Fitting an antibody to the charged surface of SarZ

The chemical problem at this site was one of mixed charge. Acidic and basic side chains lay close together, with small hydrophobic patches among them, so a charge that suited one neighbour could offend the next. The target was SarZ, an HTH-type transcriptional regulator from Lebetimonas, or possibly one domain of it, and the binder was an antibody Fv. All structures and outcomes here came from computational prediction, and none was measured in an assay.

The target sequence was: MNLDIESFISLKLSNTLNTMRKVFNKAILEYDISSEQYIVLKLINEKKLTPTKIADILNKDKAAITRFINALEHKKLIKKENFIDKRSYKIVITEKGKTVLKDIDNIVLKFRKKIEKNISKEKIECLFEVLAKIEKIMKD

The starting design was: VH: EVQLQQSGPELVKPGASVKMSCKASGYNFTKYEMHWVKQKPGQGLEWIGYIYPGDGDTKYNEKFKGKATLTSDKSSSTAYMELSSLTSEDSAVYYCARESSLAYWGQGTLVTVSA VL: DIVMTQSPATLSVTPGDRVSLSCRASQSVVDELHWYRQKSHESPRLLIKYANMLMSGIPSRFSGSGSGSDFTLSINSVEPEDVGVYYCQNDDGGVITFGSGTKLEIK

Folding the sequences together gives this model.
């Protein structure tokens, strides 16, 4: 009758993520962007990364990240800047992208404040530590 | 509120041309692509192309190159589609739809090509 | 060129049933996948964008899932007003492709 503890943990994480995603999706409906595209846009703004590095950070394959980047470029939220050698480029956010990012960041901040009013900083920090540990354990 | 109002139904002869309109309101017409979609009776949706009214840029489905011509008039916030060399295969309802995942659609313009 | 394949072509159900409509892309579209319903004599209506983002005013019984090349629209308790044809749609750099549609009928 008792479930495997790992299965129980993963179910709780999945349900929590699904709930947060639904609320967030409603909040960003007016923007022409998915929640995952927003995360990629945010990383581009903060780091000026290659597709390979973004894929590593998000634990996704490079082909998926390349398609996200192409979608963002079509929406004119990012642009590619070629280096002189033409064998490499970097990805930079546009002014339109900065505006969208700022607006959605404000929405994220409102959700974060709501969580912080009801859950102490110490518990949130503990949660992050536990999640990082679980991830490391599962990779070993 | 965003609205797309299309011109009325057209009854036309084979070999003729027809030009239909899609009047936009409730948003900045120049900042969003306007897409056109064909639907034959009892059949699915077929993308024709788009125009970006801000600069007049167009893109067409290869199937409709030479058949459809997309234009727009910024001053009246109206997009147009002209269909040329009409045949019975062009009899359909034609929709305009505004980008942002095509969230806004006109009511459709019925074109009937009859000998 | 991306081909969108929907199945089944027709789905006949009883009110209250849980249903799933399938859409498969010929190559990965990641999350550029959108769902529409077209009722008889009406324009298509966007239900879900980016695979899983439910549009305002669409009942919560509708949900979308999937990524990459395999996508599902689910209705957890079908109601009579849900009859119509459901289309999936990909946007590839402004080039739009629709699936062939799934007709949802009430028995």
């Amino acid at each position: 009758m008792n479930l495997d503890i790992e299965s129980f943990i993963s179910l709780k994480l999945s349900n929590t993520l699904n709930t947060m995603r639904k609320v967030f999706n409603k909040a960003i409906l007016e923007y022409d962007i998915s929640s995952e595209q927003y995360i990629v846009l945010k990383l581009i703004n903060e780091k000026k990364l290659t597709p390979t590095k973004i894929a590593d950070i998000l634990n996704k394959d490079k082909a998926a990240i390349t398609r996200f980047i192409n979608a963002l470029e079509h929406k004119k939220l990012i642009k590619k800047e070629n280096f002189i050698d033409k064998r490499s480029y970097k990805i930079v956010i546009t002014e339109k992208g900065k505006t969208v990012l700022k607006d959605i960041d404000n929405i994220v901040l409102k959700f974060r404040k709501k969580i912080e009013k009801n859950i102490s900083k110490e518990k949130i920090e503990c949660l992050f530590e536990v999640l990082a540990k679980i991830e490391k354990i599962m990779k070993d | 509120e965003v609205q797309l109002q299309q011109s009325g139904p057209e009854l036309v002869k084979p070999g003729a041309s027809v030009k239909m309109s899609c009047k936009a309101s409730g948003y900045n017409f120049t900042k969003y692509e306007m897409h056109w979609v064909k639907q034959k009776p009892g059949q699915g949706l077929e993308w024709i192309g788009y125009i970006y009214p801000g600069d007049g840029d167009t893109k067409y489905n290869e199937k409709f190159k030479g058949k459809a011509t997309l234009t727009s008039d910024k001053s009246s916030s109206t997009a147009y589609m002209e269909l040329s060399s009409l045949t019975s295969e062009d009899s359909a309802v034609y929709y305009c739809a505004r980008e942002s995942s095509l969230a806004y659609w006109g009511q459709g313009t019925l074109v009937t090509v009859s000998a | 060129d991306i081909v969108m394949t929907q199945s089944p072509a027709t789905l006949s159900v009883t009110p209250g049933d849980r249903v799933s409509l399938s859409c498969r892309a010929s190559q990965s579209v990641v999350d550029e996948l959108h769902w529409y319903r077209q009722k008889s004599h009406e324009s298509p209506r966007l239900l879900i964008k980016y695979a899983n983002m439910l549009m305002s005013g669409i009942p919560s019984r509708f949900s979308g899932s999937g990524s990459g090349s395999d996508f599902t629209l689910s209705i957890n308790s079908v109601e009579p007003e849900d009859v119509g044809v459901y289309y999936c749609q990909n946007d590839d750099g402004g080039v739009i492709t629709f699936g062939s549609g799934t007709k949802l009928e009430i028995k």

Numbering runs sequentially along each chain, without an antibody scheme. Residues marked VH or VL belong to the binder, and unmarked ones to the target.

At the start, VL made most of the contacts. Its CDR-L1 lay against Gln37, Arg67, Phe68 and Lys75, its CDR-L2 covered the stretch from Asn25 to Ser34, and its CDR-L3 reached His74. A script chose the replacements, building each variant on the best design so far.

1. The first variant carried VL Leu54Glu, in CDR-L2. It scored above the starting design and was carried forward. The leucine had only grazed Leu29, and the glutamate kept that faint contact while also coming near Lys22. An acid may have suited this edge because of the nearby positive charge, but no salt bridge appeared, so the contacts explained the gain only weakly.

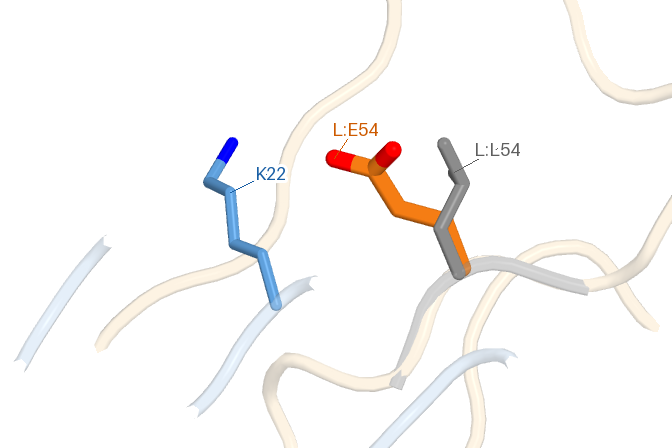
VL Leu54Glu near Lys22, with the old side chain in gray, the new one in orange and the target in blue. In every panel, a dashed line is a polar contact in that particular model; the description keeps to bonds found in a majority of the models.

2. Next came VH Tyr52Asp in CDR-H2, together with VH Glu99Ala in CDR-H3. Predicted affinity increased, and both replacements were kept. The tyrosine had rested against Lys76, whereas the aspartate formed a salt bridge with it. The glutamate had sat close to Asp32, acid beside acid, and the alanine left that spot without a lasting target contact. Adding an attraction and removing a repulsion each made electrostatic sense, though their shares could not be separated.

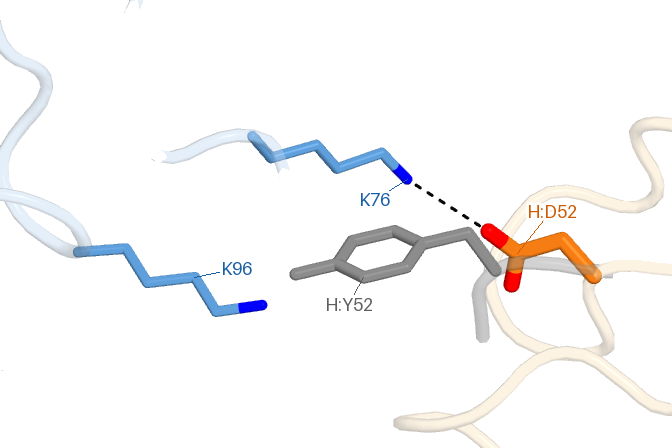
VH Tyr52Asp, shown with Lys76 and Lys96 of the target.

3. VL Met53Arg in CDR-L2 was paired with VL Gly93Asn in CDR-L3. This variant scored far below the best design so far and was dropped. The arginine kept the methionine's contacts with Asn25, Ile28 and Leu29, and added hydrogen bonds to the backbone of Tyr31 and Ile33. The asparagine leaned on His74 but lost the backbone hydrogen bond that glycine had made there. Elsewhere VL Lys49 gained a salt bridge with Asp32, while CDR-L1 lost bonds to Arg67 and Gln37 and some contact with Phe68. Either replacement may have shifted the fit enough to outweigh the new bonds.

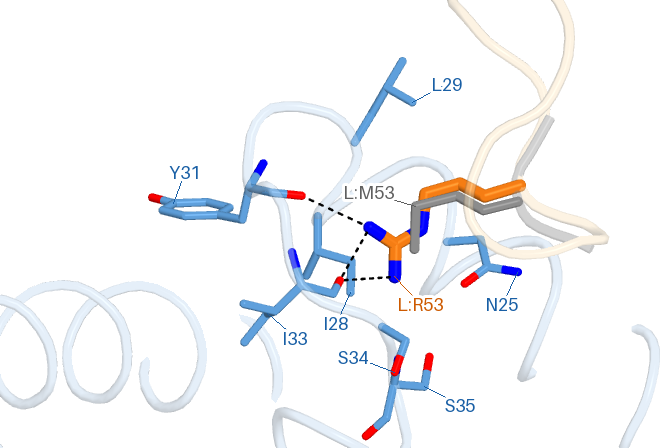
VL Met53Arg among target residues including Asn25, Ile28, Leu29, Tyr31 and Ile33.

4. VL Tyr50Leu, in CDR-L2, was predicted to be neutral and was not adopted. The tyrosine had hydrogen-bonded to Asp32 and Lys75 while lying against Asp32, Ile33 and Ser34. Leucine retained only the packing with Ile33 and Ser34, and VL Asp31 slipped off Phe68. Apparently nonpolar bulk was enough here, perhaps because hydrogen bonds gain little when water can make them too.

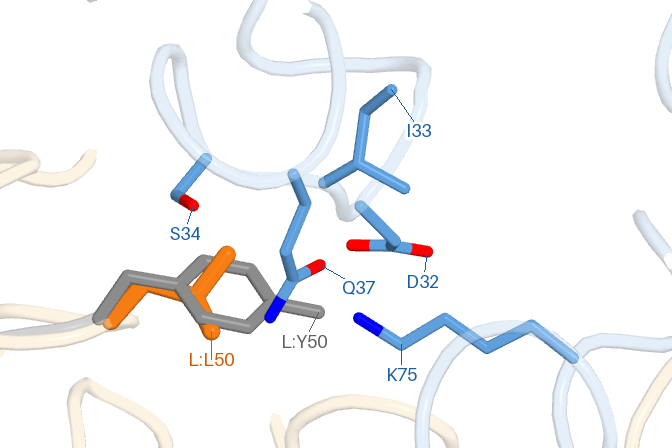
VL Tyr50Leu beside Asp32, Ile33, Ser34 and Lys75.

5. With VL Gly94Gln, in CDR-L3, predicted affinity decreased sharply, and the glycine stayed. It had been in only marginal contact with His74, and the glutamine found no consistent partner. The contacts did not account for so large a loss. One possibility was that the loop needed a backbone conformation that glycine adopts easily and other residues resist.

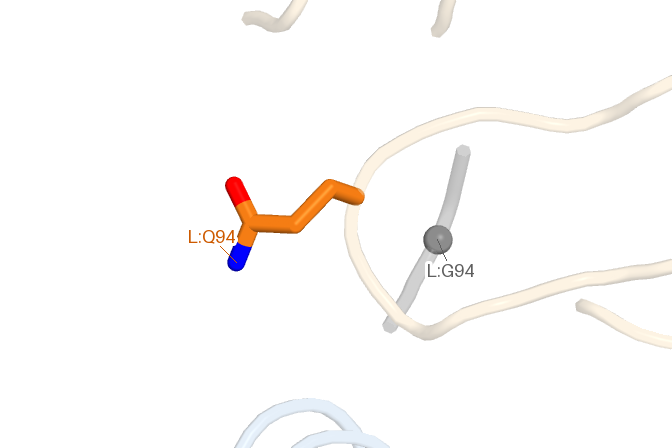
VL Gly94Gln, with the old binder laid onto the new pose and no target residue close enough to draw.

6. VL Tyr50Arg returned to CDR-L2. By the score it was greatly inferior, so it was set aside. The arginine made a salt bridge with Asp32 and kept the bond to its backbone, but it also brought positive charge close to Lys75, formerly the tyrosine's hydrogen-bond partner. VL Lys49 gained a bridge to Asp32, while VL Asp31 lost its hold on Ser34, Gln37 and Phe68. Since leucine had been tolerated, the likelier cause was the added charge rather than the missing ring.

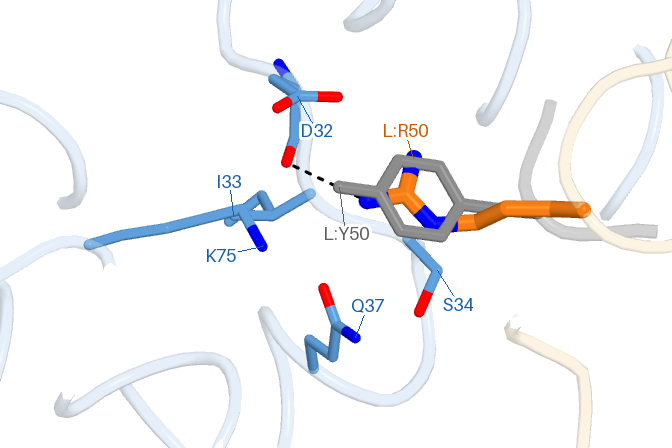
VL Tyr50Arg with the target's Asp32, Ile33 and Lys75.

7. VH Ser101Asn, in CDR-H3, scored level with the best design so far and was not kept. Serine and asparagine alike just brushed Asp32, although VL Tyr50 lost its hydrogen bond to that residue's backbone. A slightly larger polar group seemed to fit here without adding anything.

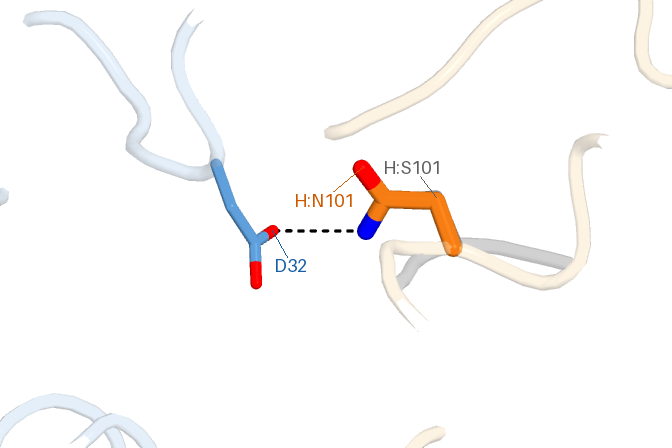
VH Ser101Asn next to Asp32.

8. VH Ser101Tyr in CDR-H3 was combined with VL Gly94Asp in CDR-L3. The pair was predicted to be strongly deleterious and was discarded. The original residues had lightly touched Asp32 and His74, respectively, but this variant could not be placed reliably on the target, leaving no new contacts to interpret. Losing the glycine was a reasonable suspect, given variant 5, though the bulky tyrosine could also have contributed.

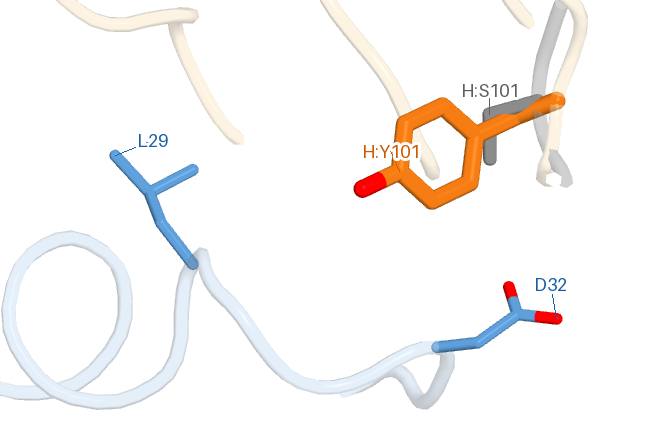
VH Ser101Tyr, drawn with Leu29 and Asp32.

9. VL Asp31Arg reversed a charge in CDR-L1. Predicted affinity decreased, and the aspartate remained. It had been close to the like-charged Glu36, and arginine turned that into a salt bridge. However, the hydrogen bonds to Ser34 and Gln37 and the contact with Phe68 all disappeared. Farther away, VH Asp55 lost its bridge to Lys76 as VL Lys49 gained one to Asp32. The short side chain's local fit was probably worth more than fixing the charge mismatch.

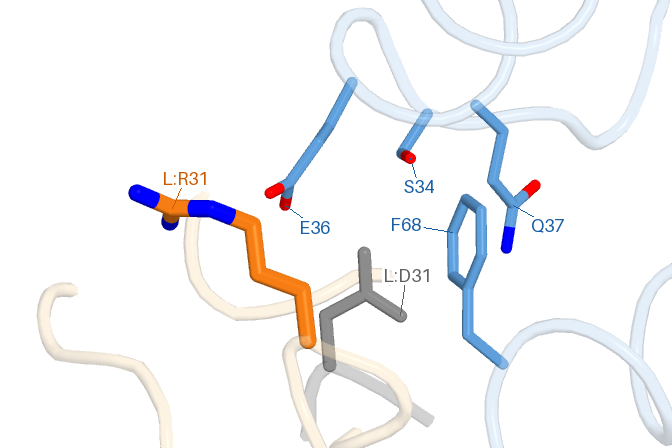
VL Asp31Arg amid Ser34, Glu36, Gln37 and Phe68.

10. This variant joined VL Val29Ile in CDR-L1, the reversion VL Glu54Leu in CDR-L2 and VL Gly93Ala in CDR-L3. Predicted affinity was essentially unchanged, and the set was not carried forward. The isoleucine, like valine, only skimmed Arg67, and the leucine gave up the faint contact with Lys22. The alanine preserved the backbone bond to His74 and added packing against Asn70 and His74, while VL Asn52 lost a bond to Asn25. A gain from the alanine might have offset the reversion, but neither was isolated here.

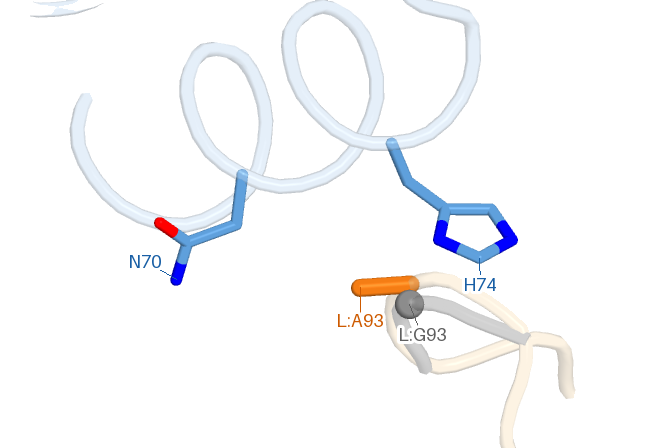
VL Gly93Ala alongside Asn70 and His74.

11. VH Ser100Lys in CDR-H3 came with VL Gln27Tyr in CDR-L1. The result scored below the best design so far and went no further. The serine had hydrogen-bonded to Asp32, and the glutamine to Arg67. Each new side chain merely lay against the same partner, and the lysine formed no salt bridge despite its opposite charge. Larger groups may have fitted these polar spots poorly, though the responsibility could not be divided.

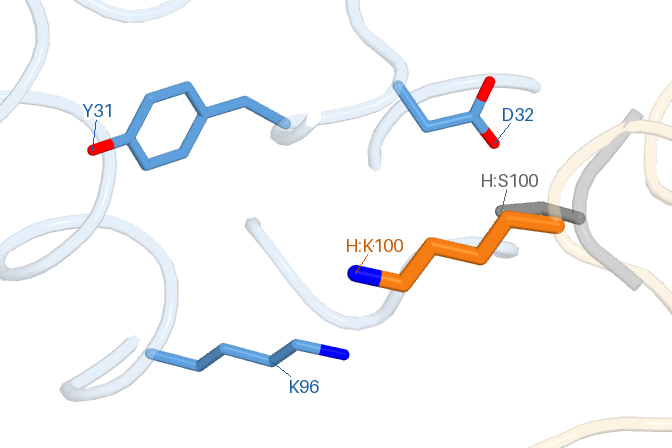
VH Ser100Lys with Tyr31, Asp32 and Lys96 of the target.

12. VH Glu33Tyr in CDR-H1, VH Ser100Gly in CDR-H3 and VL Gly93Ala in CDR-L3 were made together. The variant was superior by the score, and all three were carried forward. Where the glutamate had hydrogen-bonded to His74, the tyrosine bonded to its backbone and also packed against it. The alanine again met Asn70 and His74 with the backbone bond intact, and VL Met55 settled onto Leu29. The glycine gave up the serine's bond to Asp32, and bonds from VL to Arg67, Asn25 and the Asp32 backbone also went. Closer packing around His74 plausibly outweighed these losses, but no single replacement could take the credit.

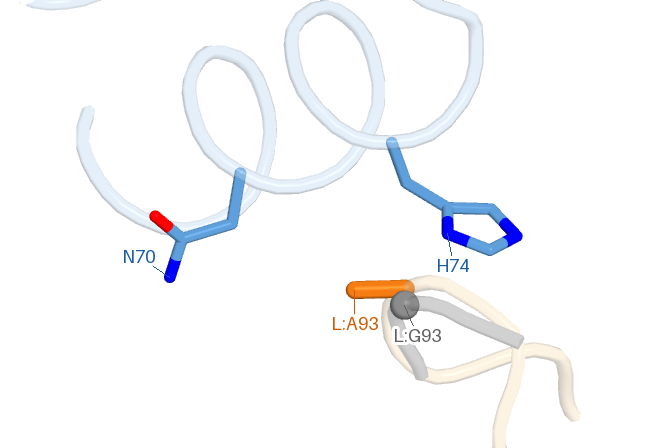
VL Gly93Ala in this variant, shown against Asn70 and His74.

13. VL Val29Ile in CDR-L1 and VL Asn90Leu in CDR-L3 were jointly predicted to be neutral, and neither was retained. Both positions had been at the fringe of Arg67; the isoleucine stayed there and the leucine lost contact. VL Gln27 and VL Tyr50 regained their bonds to Arg67 and the Asp32 backbone, while VL Met55 left Leu29 and VL Ala93 stopped packing against His74. These changes may have cancelled out.

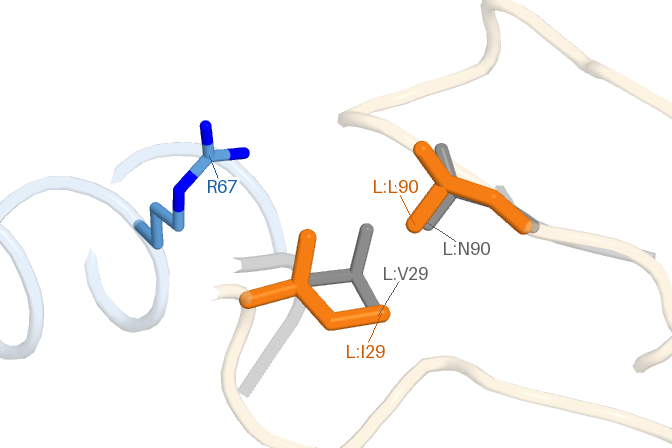
VL Val29Ile and VL Asn90Leu near Arg67.

14. VL Asp91Asn removed a charge from CDR-L3. The score hardly moved, so the best design so far stood. The aspartate had been only loosely near Arg67, the asparagine had no regular partner, and VL Met55 lost contact with Leu29. This acid apparently contributed little.

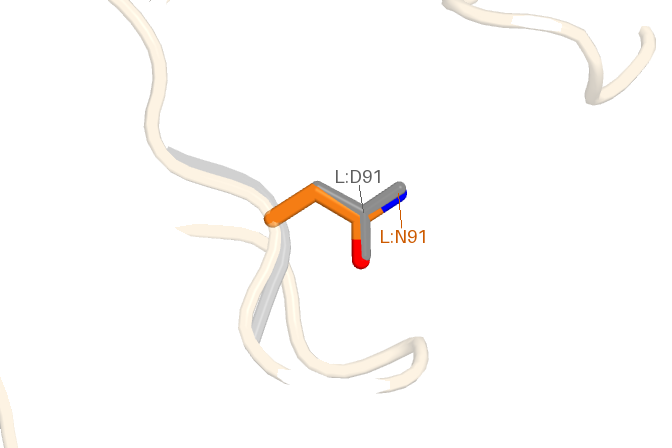
VL Asp91Asn, with no target residue within drawing range.

15. VH Tyr50Asp in CDR-H2 was combined with VL Val29Thr and VL Glu32Asp in CDR-L1. Predicted affinity decreased steeply, and the variant was not kept. The tyrosine's packing against His74 vanished, as did the valine's slight contact with Arg67. The shortened VL acid still engaged Gln37 and Lys75. CDR-L2 gained contacts, but VH Asp55 lost Lys76, VL Val30 lost Ala64 and VL Asp31 lost Ser34. Removing the ring beside His74 was a plausible cause, although the VL replacements could also have displaced their loop.

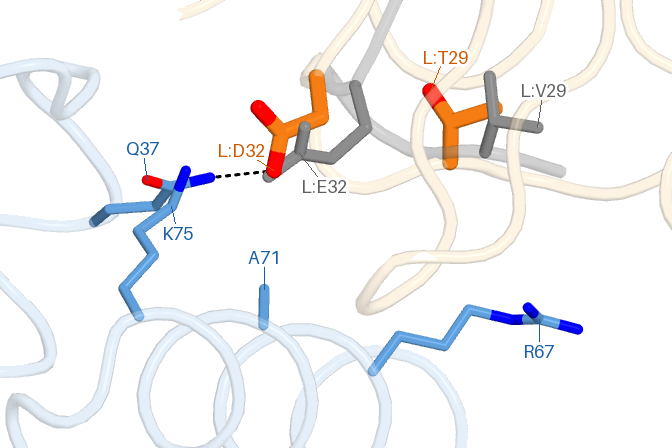
VL Glu32Asp and VL Val29Thr, with Gln37, Arg67, Ala71 and Lys75.

The best design overall was variant 12, which scored far above the start and had a confidently predicted interface. It carried VH Glu33Tyr, VH Tyr52Asp, VH Glu99Ala, VH Ser100Gly, VL Leu54Glu and VL Gly93Ala.

Its sequence was: VH: EVQLQQSGPELVKPGASVKMSCKASGYNFTKYYMHWVKQKPGQGLEWIGYIDPGDGDTKYNEKFKGKATLTSDKSSSTAYMELSSLTSEDSAVYYCARAGSLAYWGQGTLVTVSA VL: DIVMTQSPATLSVTPGDRVSLSCRASQSVVDELHWYRQKSHESPRLLIKYANMEMSGIPSRFSGSGSGSDFTLSINSVEPEDVGVYYCQNDDAGVITFGSGTKLEIK

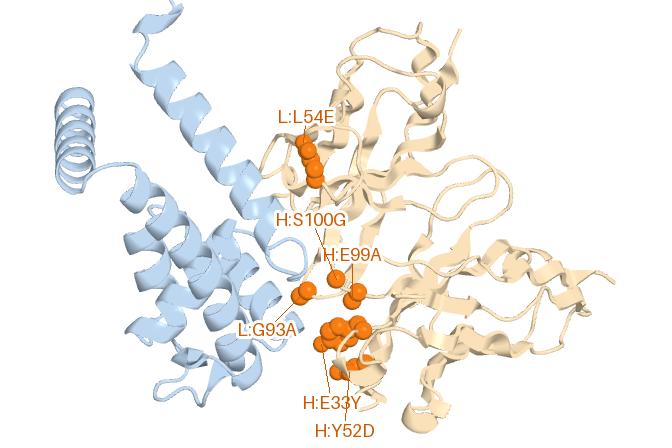
The final complex, with the target in pale blue, the binder in pale orange and the side chains changed from the start as orange spheres.

So what did this target want? The predictions favored acids facing its basic residues: VH Asp52 and VH Asp55 at Lys76, VL Glu32 at Lys75, and VL Asp92 at Arg67. They favored close packing around His74, from VH Tyr33, VH Tyr50 and a small VL Ala93 that kept its backbone bond. Nonpolar contact came from VL Val30 at Ala64 and Phe68, and from VL Met53 at Ile28 and Leu29. VL position 50 suited a bulky uncharged residue, VL position 31 the short aspartate, and VL position 94 glycine.

The predictions argued against replacing that glycine, against arginine at VL positions 31 and 50, and, less certainly, against large or charged side chains in CDR-H3 beside Asp32. On this mixed surface, a new salt bridge was not enough when the neighbouring contacts paid for it.